A nanobody against a molybdopterin synthase sulfur carrier subunit

How does a protein grip a surface where oily side chains sit beside charged ones? It has to cover the first kind without stranding the second away from water. That is the problem posed by this site on the sulfur carrier subunit of molybdopterin synthase from Aeromicrobium. Every structure and effect here is predicted, and none rests on a binding measurement.

Here is the target: MTRIRLFAAARHSVGRAEFGLEELDLNDPTTVGAIIEALSGYAPGARRVLEGCSVLVDGERRSSGGRVEGAQTVDLLPPFAGG

And here is our starting nanobody: EVQLAESGGGLVEPGGSLRLSCAASGRTSSILSMGWGRQAPGKQRELVATINTDGKTWYVDSVKGRFTISRDNAKNTVYLQMNSLKPEDTAVYYCNALFFDSSGRPEESWGQGTQVTVSS

Structure prediction before any mutation:
């Protein structure tokens, strides 16, 4: 099952380190953007942090439209560069 | 792959100051950010402050204006300057590093913790 892992400020803002993808009850095709939006619904106060995260799908960075089909992990990393 | 060693904890009166240090070793070139978390008795660990490789910082609201995170010139050590300490700051403080492991996946390391007690 696909695991969604949150790090650093993302974990703090959402209040949980990990979700199963099935917990988010998303439609096919599931995208990075859909995951971000679902997590923002779960933790509305985390929206700004979540929208700034880089998302790695099995270690590969993907944009908002990126699919997560068949992935083992989806990692949300808060921004580390200036912005 | 990244080992962390904290120091600087202790007992201090309200309004006092402490400076925590954390030295990183191992795969330090892969570090993305370093920081501090804390865990008070009966509570969950909370992230307190982070500093990334370009020097950008983040603080939890409860310590803003009182705590300052910084890095030394060697880039393997971070400090947390804690001023105007309050009893609610009493906790075990843990150093934290976010880094890429040898497989390119993000991982976190936490130190063993150093006790900070603010009490009269």
């Amino acid at each position: 099952m696909t695991r969604i892992r949150l790090f650093a400020a993302a974990r703090h803002s959402v209040g949980r380190a990990e979700f199963g993808l099935e917990e988010l009850d998303l439609n096919d095709p599931t995208t990075v953007g859909a995951i971000i939006e679902a997590l923002s619904g779960y933790a509305p106060g985390a929206r700004r942090v979540l929208e700034g995260c880089s998302v790695l799908v099995d270690g590969e960075r993907r944009s908002s439209g990126g699919r997560v089909e068949g992935a083992q992990t989806v990692d949300l990393l808060p921004p580390f560069a200036g912005g | 792959e990244v080992q962390l060693a904290e120091s600087g904890g202790g007992l201090v009166e309200p309004g006092g100051s402490l400076r925590l240090s954390c030295a990183a070793s191992g795969r330090t070139s892969s570090i993305l950010s370093m920081g501090w978390g804390r865990q008070a008795p009966g509570k969950q660990r909370e992230l307190v402050a982070t500093i990334n490789t370009d020097g950008k910082t983040w603080y939890v609201d409860s310590v803003k204006g009182r705590f300052t995170i910084s890095r030394d010139n060697a880039k393997n050590t971070v400090y947390l300057q804690m001023n105007s300490l309050k009893p609610e700051d009493t906790a075990v403080y843990y150093c934290n590093a976010l880094f890429f492991d040898s497989s390119g996946r993000p991982e976190e390391s936490w130190g063993q913790g150093t006790q900070v007690t603010v009490s009269s």

Numbering runs sequentially along each chain, not by an antibody scheme. Each round edits the best design so far, which we call the template.

We begin with Lys56 to Val in CDR2. Should this edit be adopted, the model says, the target will be held more tightly. The lysine only grazes target Gly83, whereas valine rests against target Phe80, a plausible partner for a small hydrophobic group. Binder Ser33 and Leu98 lose that ring, and binder Glu107 loses its salt bridge to target Arg5, yet the balance is favourable. Val56 enters the template.

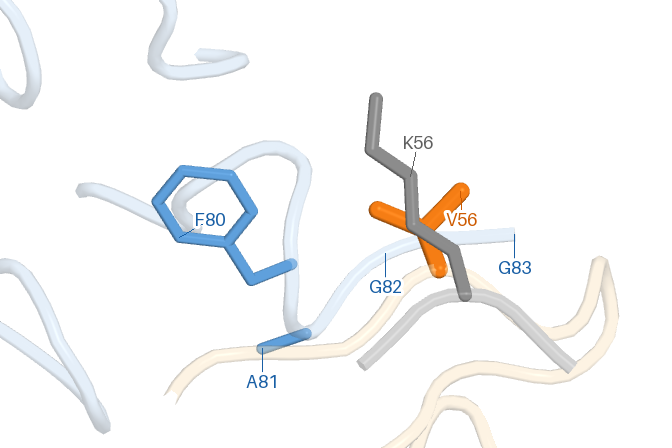
Lys56 to Val near target Phe80 and Gly83, with the old side chain gray, the new one orange and the target blue. Here and below, any dashes link polar atoms that lie close in one sampled model; a bond that most other predictions lack is treated as absent in the text.

Next come Leu32 to Glu in CDR1 and Gly104 to Asn in CDR3. Predicted affinity turns out lower. Leucine brushes target Leu77 and Ala81, while glutamate finds no lasting partner. Asn104 gains a hydrogen bond to the backbone of target Gly59, so a charge beside oily residues is the likelier culprit. We keep neither edit.

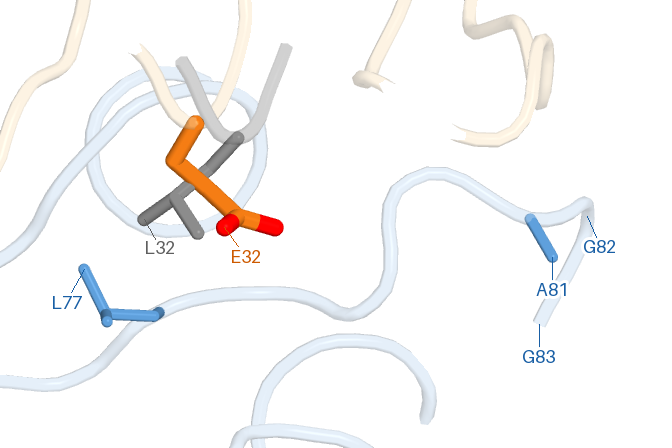
Leu32 to Glu near target Leu77 and Ala81.

Assuming the binder acquires Leu32 to Trp, Asp54 to Ala and Arg105 to Ser, the complex is predicted to be more stable. Tryptophan reaches target Ser54, Leu77 and Phe80 and hydrogen-bonds to the backbone of Pro78. Ala54 replaces an idle aspartate and just meets target Ala81. Arg105 touches target Asp58 and Thr73 but puts positive charge near Arg5; serine hydrogen-bonds to that arginine instead. Binder Glu108 also gains a hydrogen bond to the backbone of target Ala8. We cannot divide the credit, and all three edits join the template.

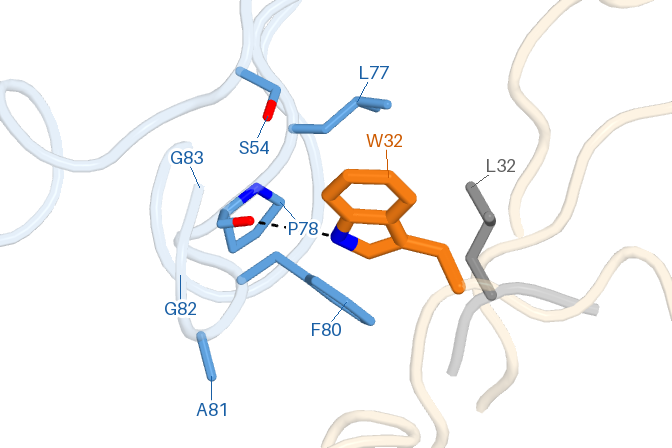
Leu32 to Trp near target Ser54, Leu77, Pro78 and Phe80.

Provided Trp32 to Pro is present, the binder's computed hold loosens sharply. The model can no longer place it reliably. Proline probably cannot cover target Leu77 and Phe80 as the large ring does, and it may also distort the loop. The template stands.

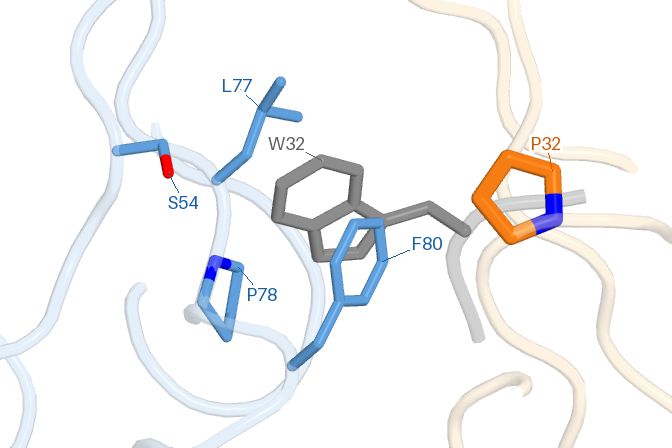
Trp32 to Pro near target Leu77 and Phe80.

Under a variant combining Leu98 to Tyr, Phe100 to Arg and Ser105 to Ile, the modelled interaction is strongly disfavoured. No credible complex emerges. In the template, Leu98 lies against target Phe7, Leu77 and Pro78, Phe100 covers Leu56 and Leu77, and Ser105 bonds to Arg5. Added bulk, a charge on an oily patch or the missing hydrogen bond could each be responsible. All three are dropped.

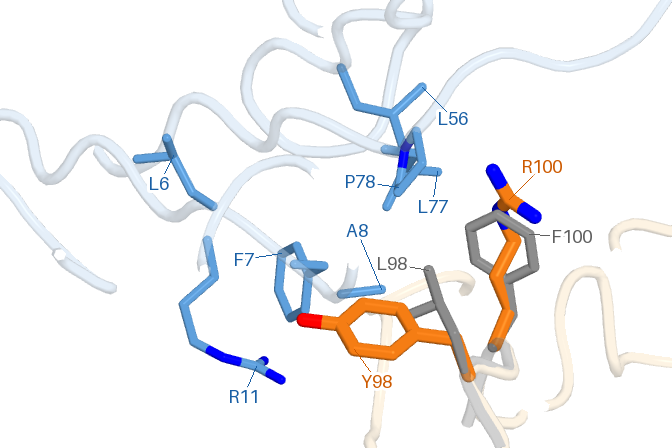
Leu98 to Tyr and Phe100 to Arg, laid onto the earlier pose, near target Phe7, Leu56 and Leu77.

With Trp32 to Tyr and Leu98 to Phe, the binder is expected to bind far less tightly. Its placement is uncertain. Tyrosine lacks the indole NH that presumably bonds to target Pro78, and phenylalanine may crowd leucine's space beside target Phe7. We leave both behind.

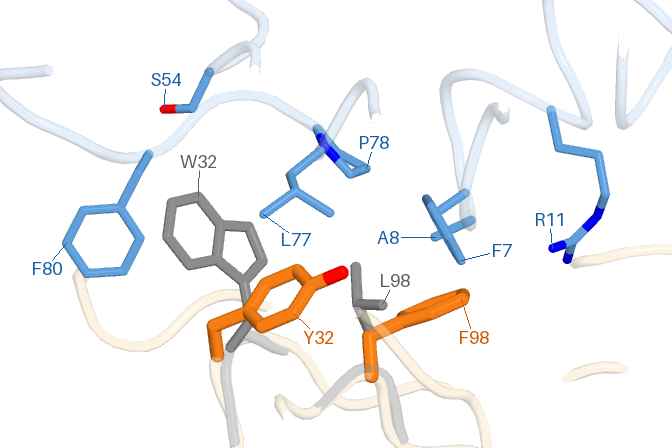
Trp32 to Tyr and Leu98 to Phe, laid onto the earlier pose, near target Phe7, Leu77, Pro78 and Phe80.

Should Trp32 to Ser be adopted, the target is predicted to be held much more weakly. There is no dependable pose. Serine is small and polar without proline's backbone constraint, which suggests that lost coverage of target Leu77 and Phe80 is damaging in itself. Trp32 stays.

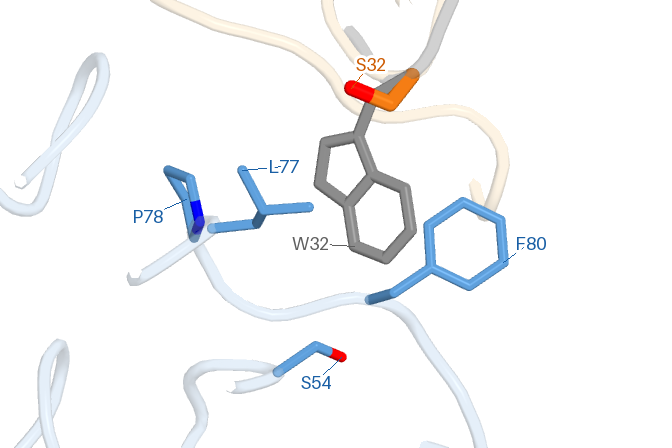
Trp32 to Ser, laid onto the earlier pose, near target Leu77 and Phe80.

Computed affinity following Leu98 to Tyr and Glu108 to Asp turns out far lower. The binder finds no settled position. Glu108 touches target Phe7, bonds to the Ala8 backbone and forms a salt bridge with Arg11. Aspartate, one carbon shorter, may not reach, though a ring at binder position 98 is equally suspect. The template is unchanged.

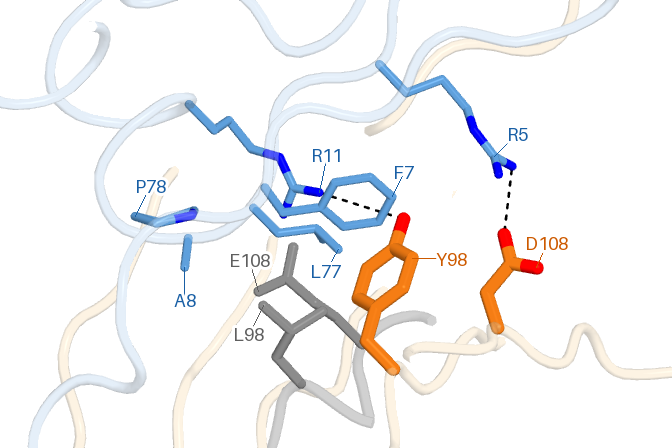
Leu98 to Tyr and Glu108 to Asp near target Phe7, Ala8 and Arg11.

Assuming the binder takes on Trp32 to Phe and Ser103 to Arg, the modelled complex will be much more stable. Phenylalanine keeps target Leu77 and Phe80 but gives up Ser54 and the bond to Pro78, so that bond is dispensable. Binder Asn52, Val56 and Leu98 each shed a contact too, and neither residue at 103 steadily touches the target. The smaller ring may sit more comfortably, but the contacts do not explain the gain. Both edits enter the template.

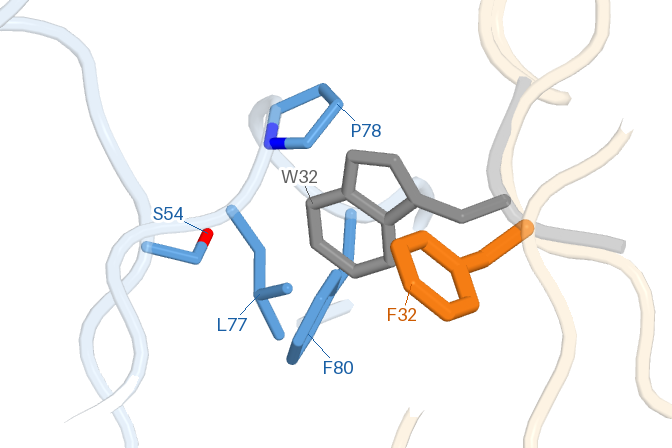
Trp32 to Phe near target Ser54, Leu77, Pro78 and Phe80.

Provided Phe32 to Tyr and Glu108 to Asp are present, the predicted hold will loosen greatly. We get no trustworthy arrangement. Tyrosine brings a hydroxyl toward oily target Leu77 and Phe80, while aspartate shortens the link to Arg11. Either could hurt, and neither is kept.

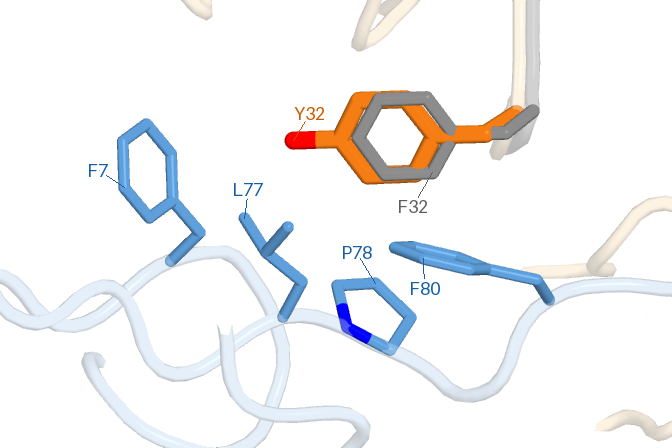
Phe32 to Tyr, laid onto the earlier pose, near target Leu77 and Phe80.

Under the variant with Ser33 to Ala and Trp58 to Phe, the computed interaction is about the same. Alanine meets target Pro78 as serine does. Phenylalanine keeps tryptophan's contacts with target Ala9 and His12 and adds Val49, while binder Leu47 loses target Ala8. Apparently either ring can cover this helical patch. We stay with the template.

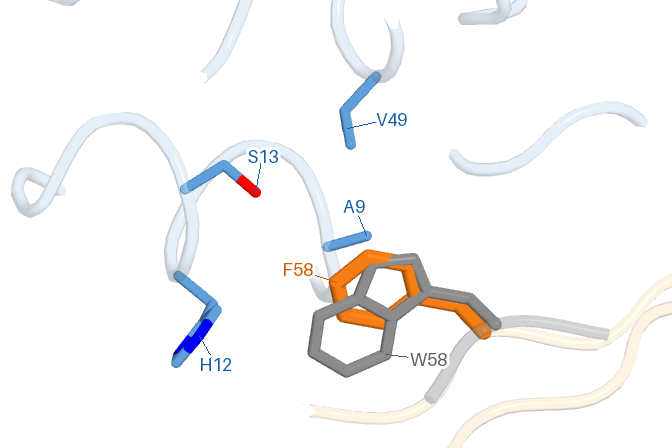
Trp58 to Phe near target Ala9, His12 and Val49.

With Glu108 to Gln alone, the binder is expected to bind much less tightly. A reliable pose is lost. Glutamine has nearly the same shape but no charge, so we infer that the salt bridge to target Arg11 matters. Glu108 stays.

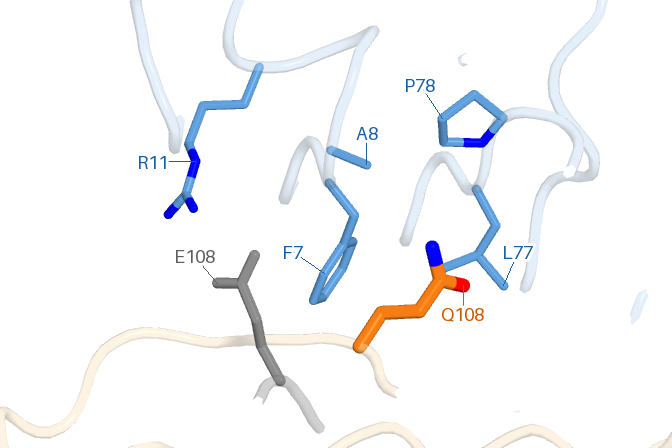
Glu108 to Gln near target Arg11.

Should Phe32 to Trp, Ser33 to Asp and Phe100 to Asp be adopted, the target will be held far more weakly in the model. No convincing complex forms. Tryptophan has been accommodated before, so suspicion falls on the carboxylates, which replace contacts with nonpolar target Pro78, Leu56 and Phe80. None is carried forward.

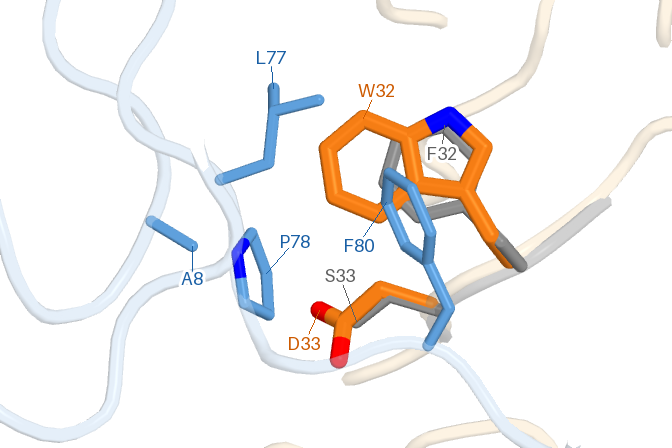
Phe32 to Trp and Ser33 to Asp, laid onto the earlier pose, near target Leu77, Pro78 and Phe80.

Predicted affinity after Asn52 to Asp and Phe100 to Met turns out much lower. The pose is unresolved. Asn52 hydrogen-bonds to the backbone of target Pro79, whose carbonyl needs a donor that aspartate lacks. Flexible methionine may also cover target Leu56 and Phe80 less well than a ring. We discard the pair.

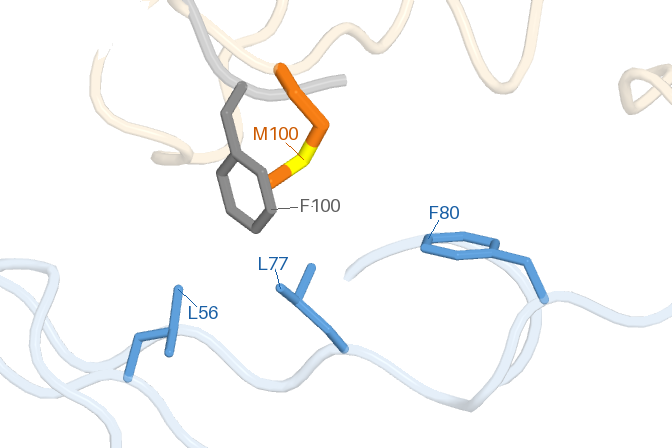
Phe100 to Met near target Leu56 and Phe80.

Assuming the binder acquires Phe32 to Tyr and Pro106 to Leu, the computed complex will be far less stable. Its geometry is uncertain. Pro106 nestles against target Phe7, Asp75 and Leu77, and leucine may fit badly or relax CDR3. Tyrosine again shares the suspicion, never having been tried alone. The template stands.

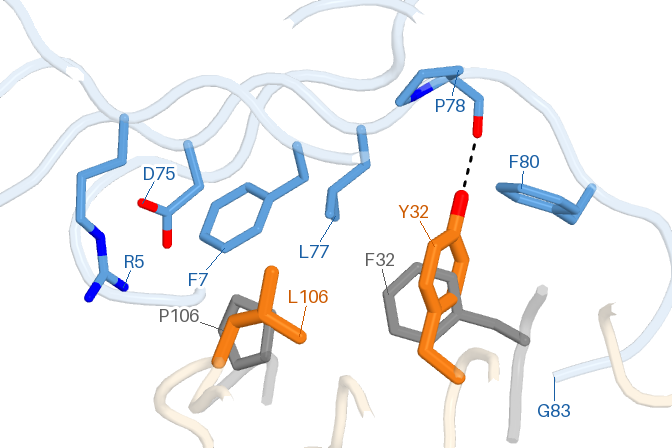
Phe32 to Tyr and Pro106 to Leu near target Phe7, Asp75, Leu77 and Phe80.

Provided Pro106 to Ile is the only edit, the hold is expected to loosen drastically. The model cannot seat the binder with confidence. Isoleucine is oily enough for target Phe7 and Leu77, so proline's compact shape or backbone restraint is probably what counts. Pro106 stays.

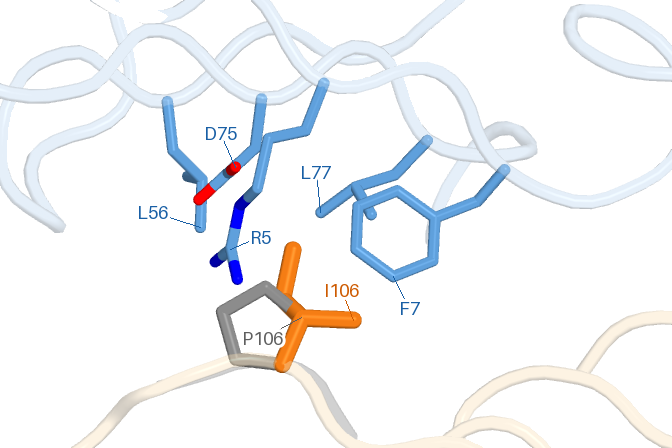
Pro106 to Ile, laid onto the earlier pose, near target Phe7, Asp75 and Leu77.

Under the Phe100 to Ile variant, the predicted interaction is heavily disfavoured. Phenylalanine spans target Leu56 and Phe80, while isoleucine makes no steady contact, presumably for want of reach. Binder Ser105 regains its hydrogen bond to target Arg5, but that does not compensate. Phe100 stays.

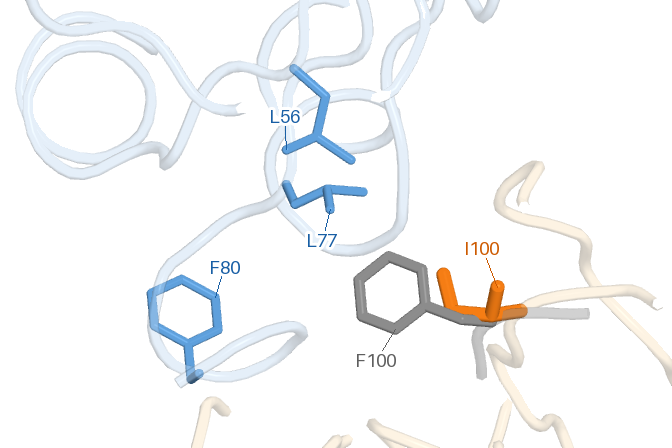
Phe100 to Ile near target Leu56 and Phe80.

Our best design is therefore the template from round nine, carrying Leu32 to Phe, Asp54 to Ala, Lys56 to Val, Ser103 to Arg and Arg105 to Ser. Its interface is confidently modelled, and it is predicted to bind far better than the start.

Here is its sequence: EVQLAESGGGLVEPGGSLRLSCAASGRTSSIFSMGWGRQAPGKQRELVATINTAGVTWYVDSVKGRFTISRDNAKNTVYLQMNSLKPEDTAVYYCNALFFDSRGSPEESWGQGTQVTVSS

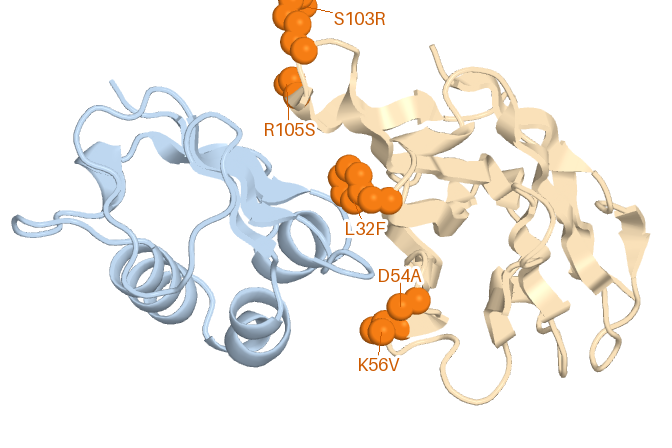
The whole final complex, with the target pale blue, the binder pale orange and side chains that differ from the start as orange spheres.

So what does this target want? The predictions favour well-fitted nonpolar cover for its Phe7, Leu56, Leu77, Pro78 and Phe80. On the binder, that means phenylalanine at 32 and 100, proline at 106 and probably leucine at 98, with a small neutral residue at 33 and valine over lysine at 56. Binder Leu47 and an aromatic ring at 58 cover target Ala9 and His12. Among the polar contacts, the predictions favour binder Glu108 paired with target Arg11 and, less certainly, binder Asn52 bonded to the Pro79 backbone.

They argue against small residues at binder position 32, isoleucine at 100 or 106, and removing the charge at 108. Charges on the oily patch, tyrosine at 32, rings at 98 and aspartate at 52 or 108 also look best avoided, though we have seen those only alongside other edits.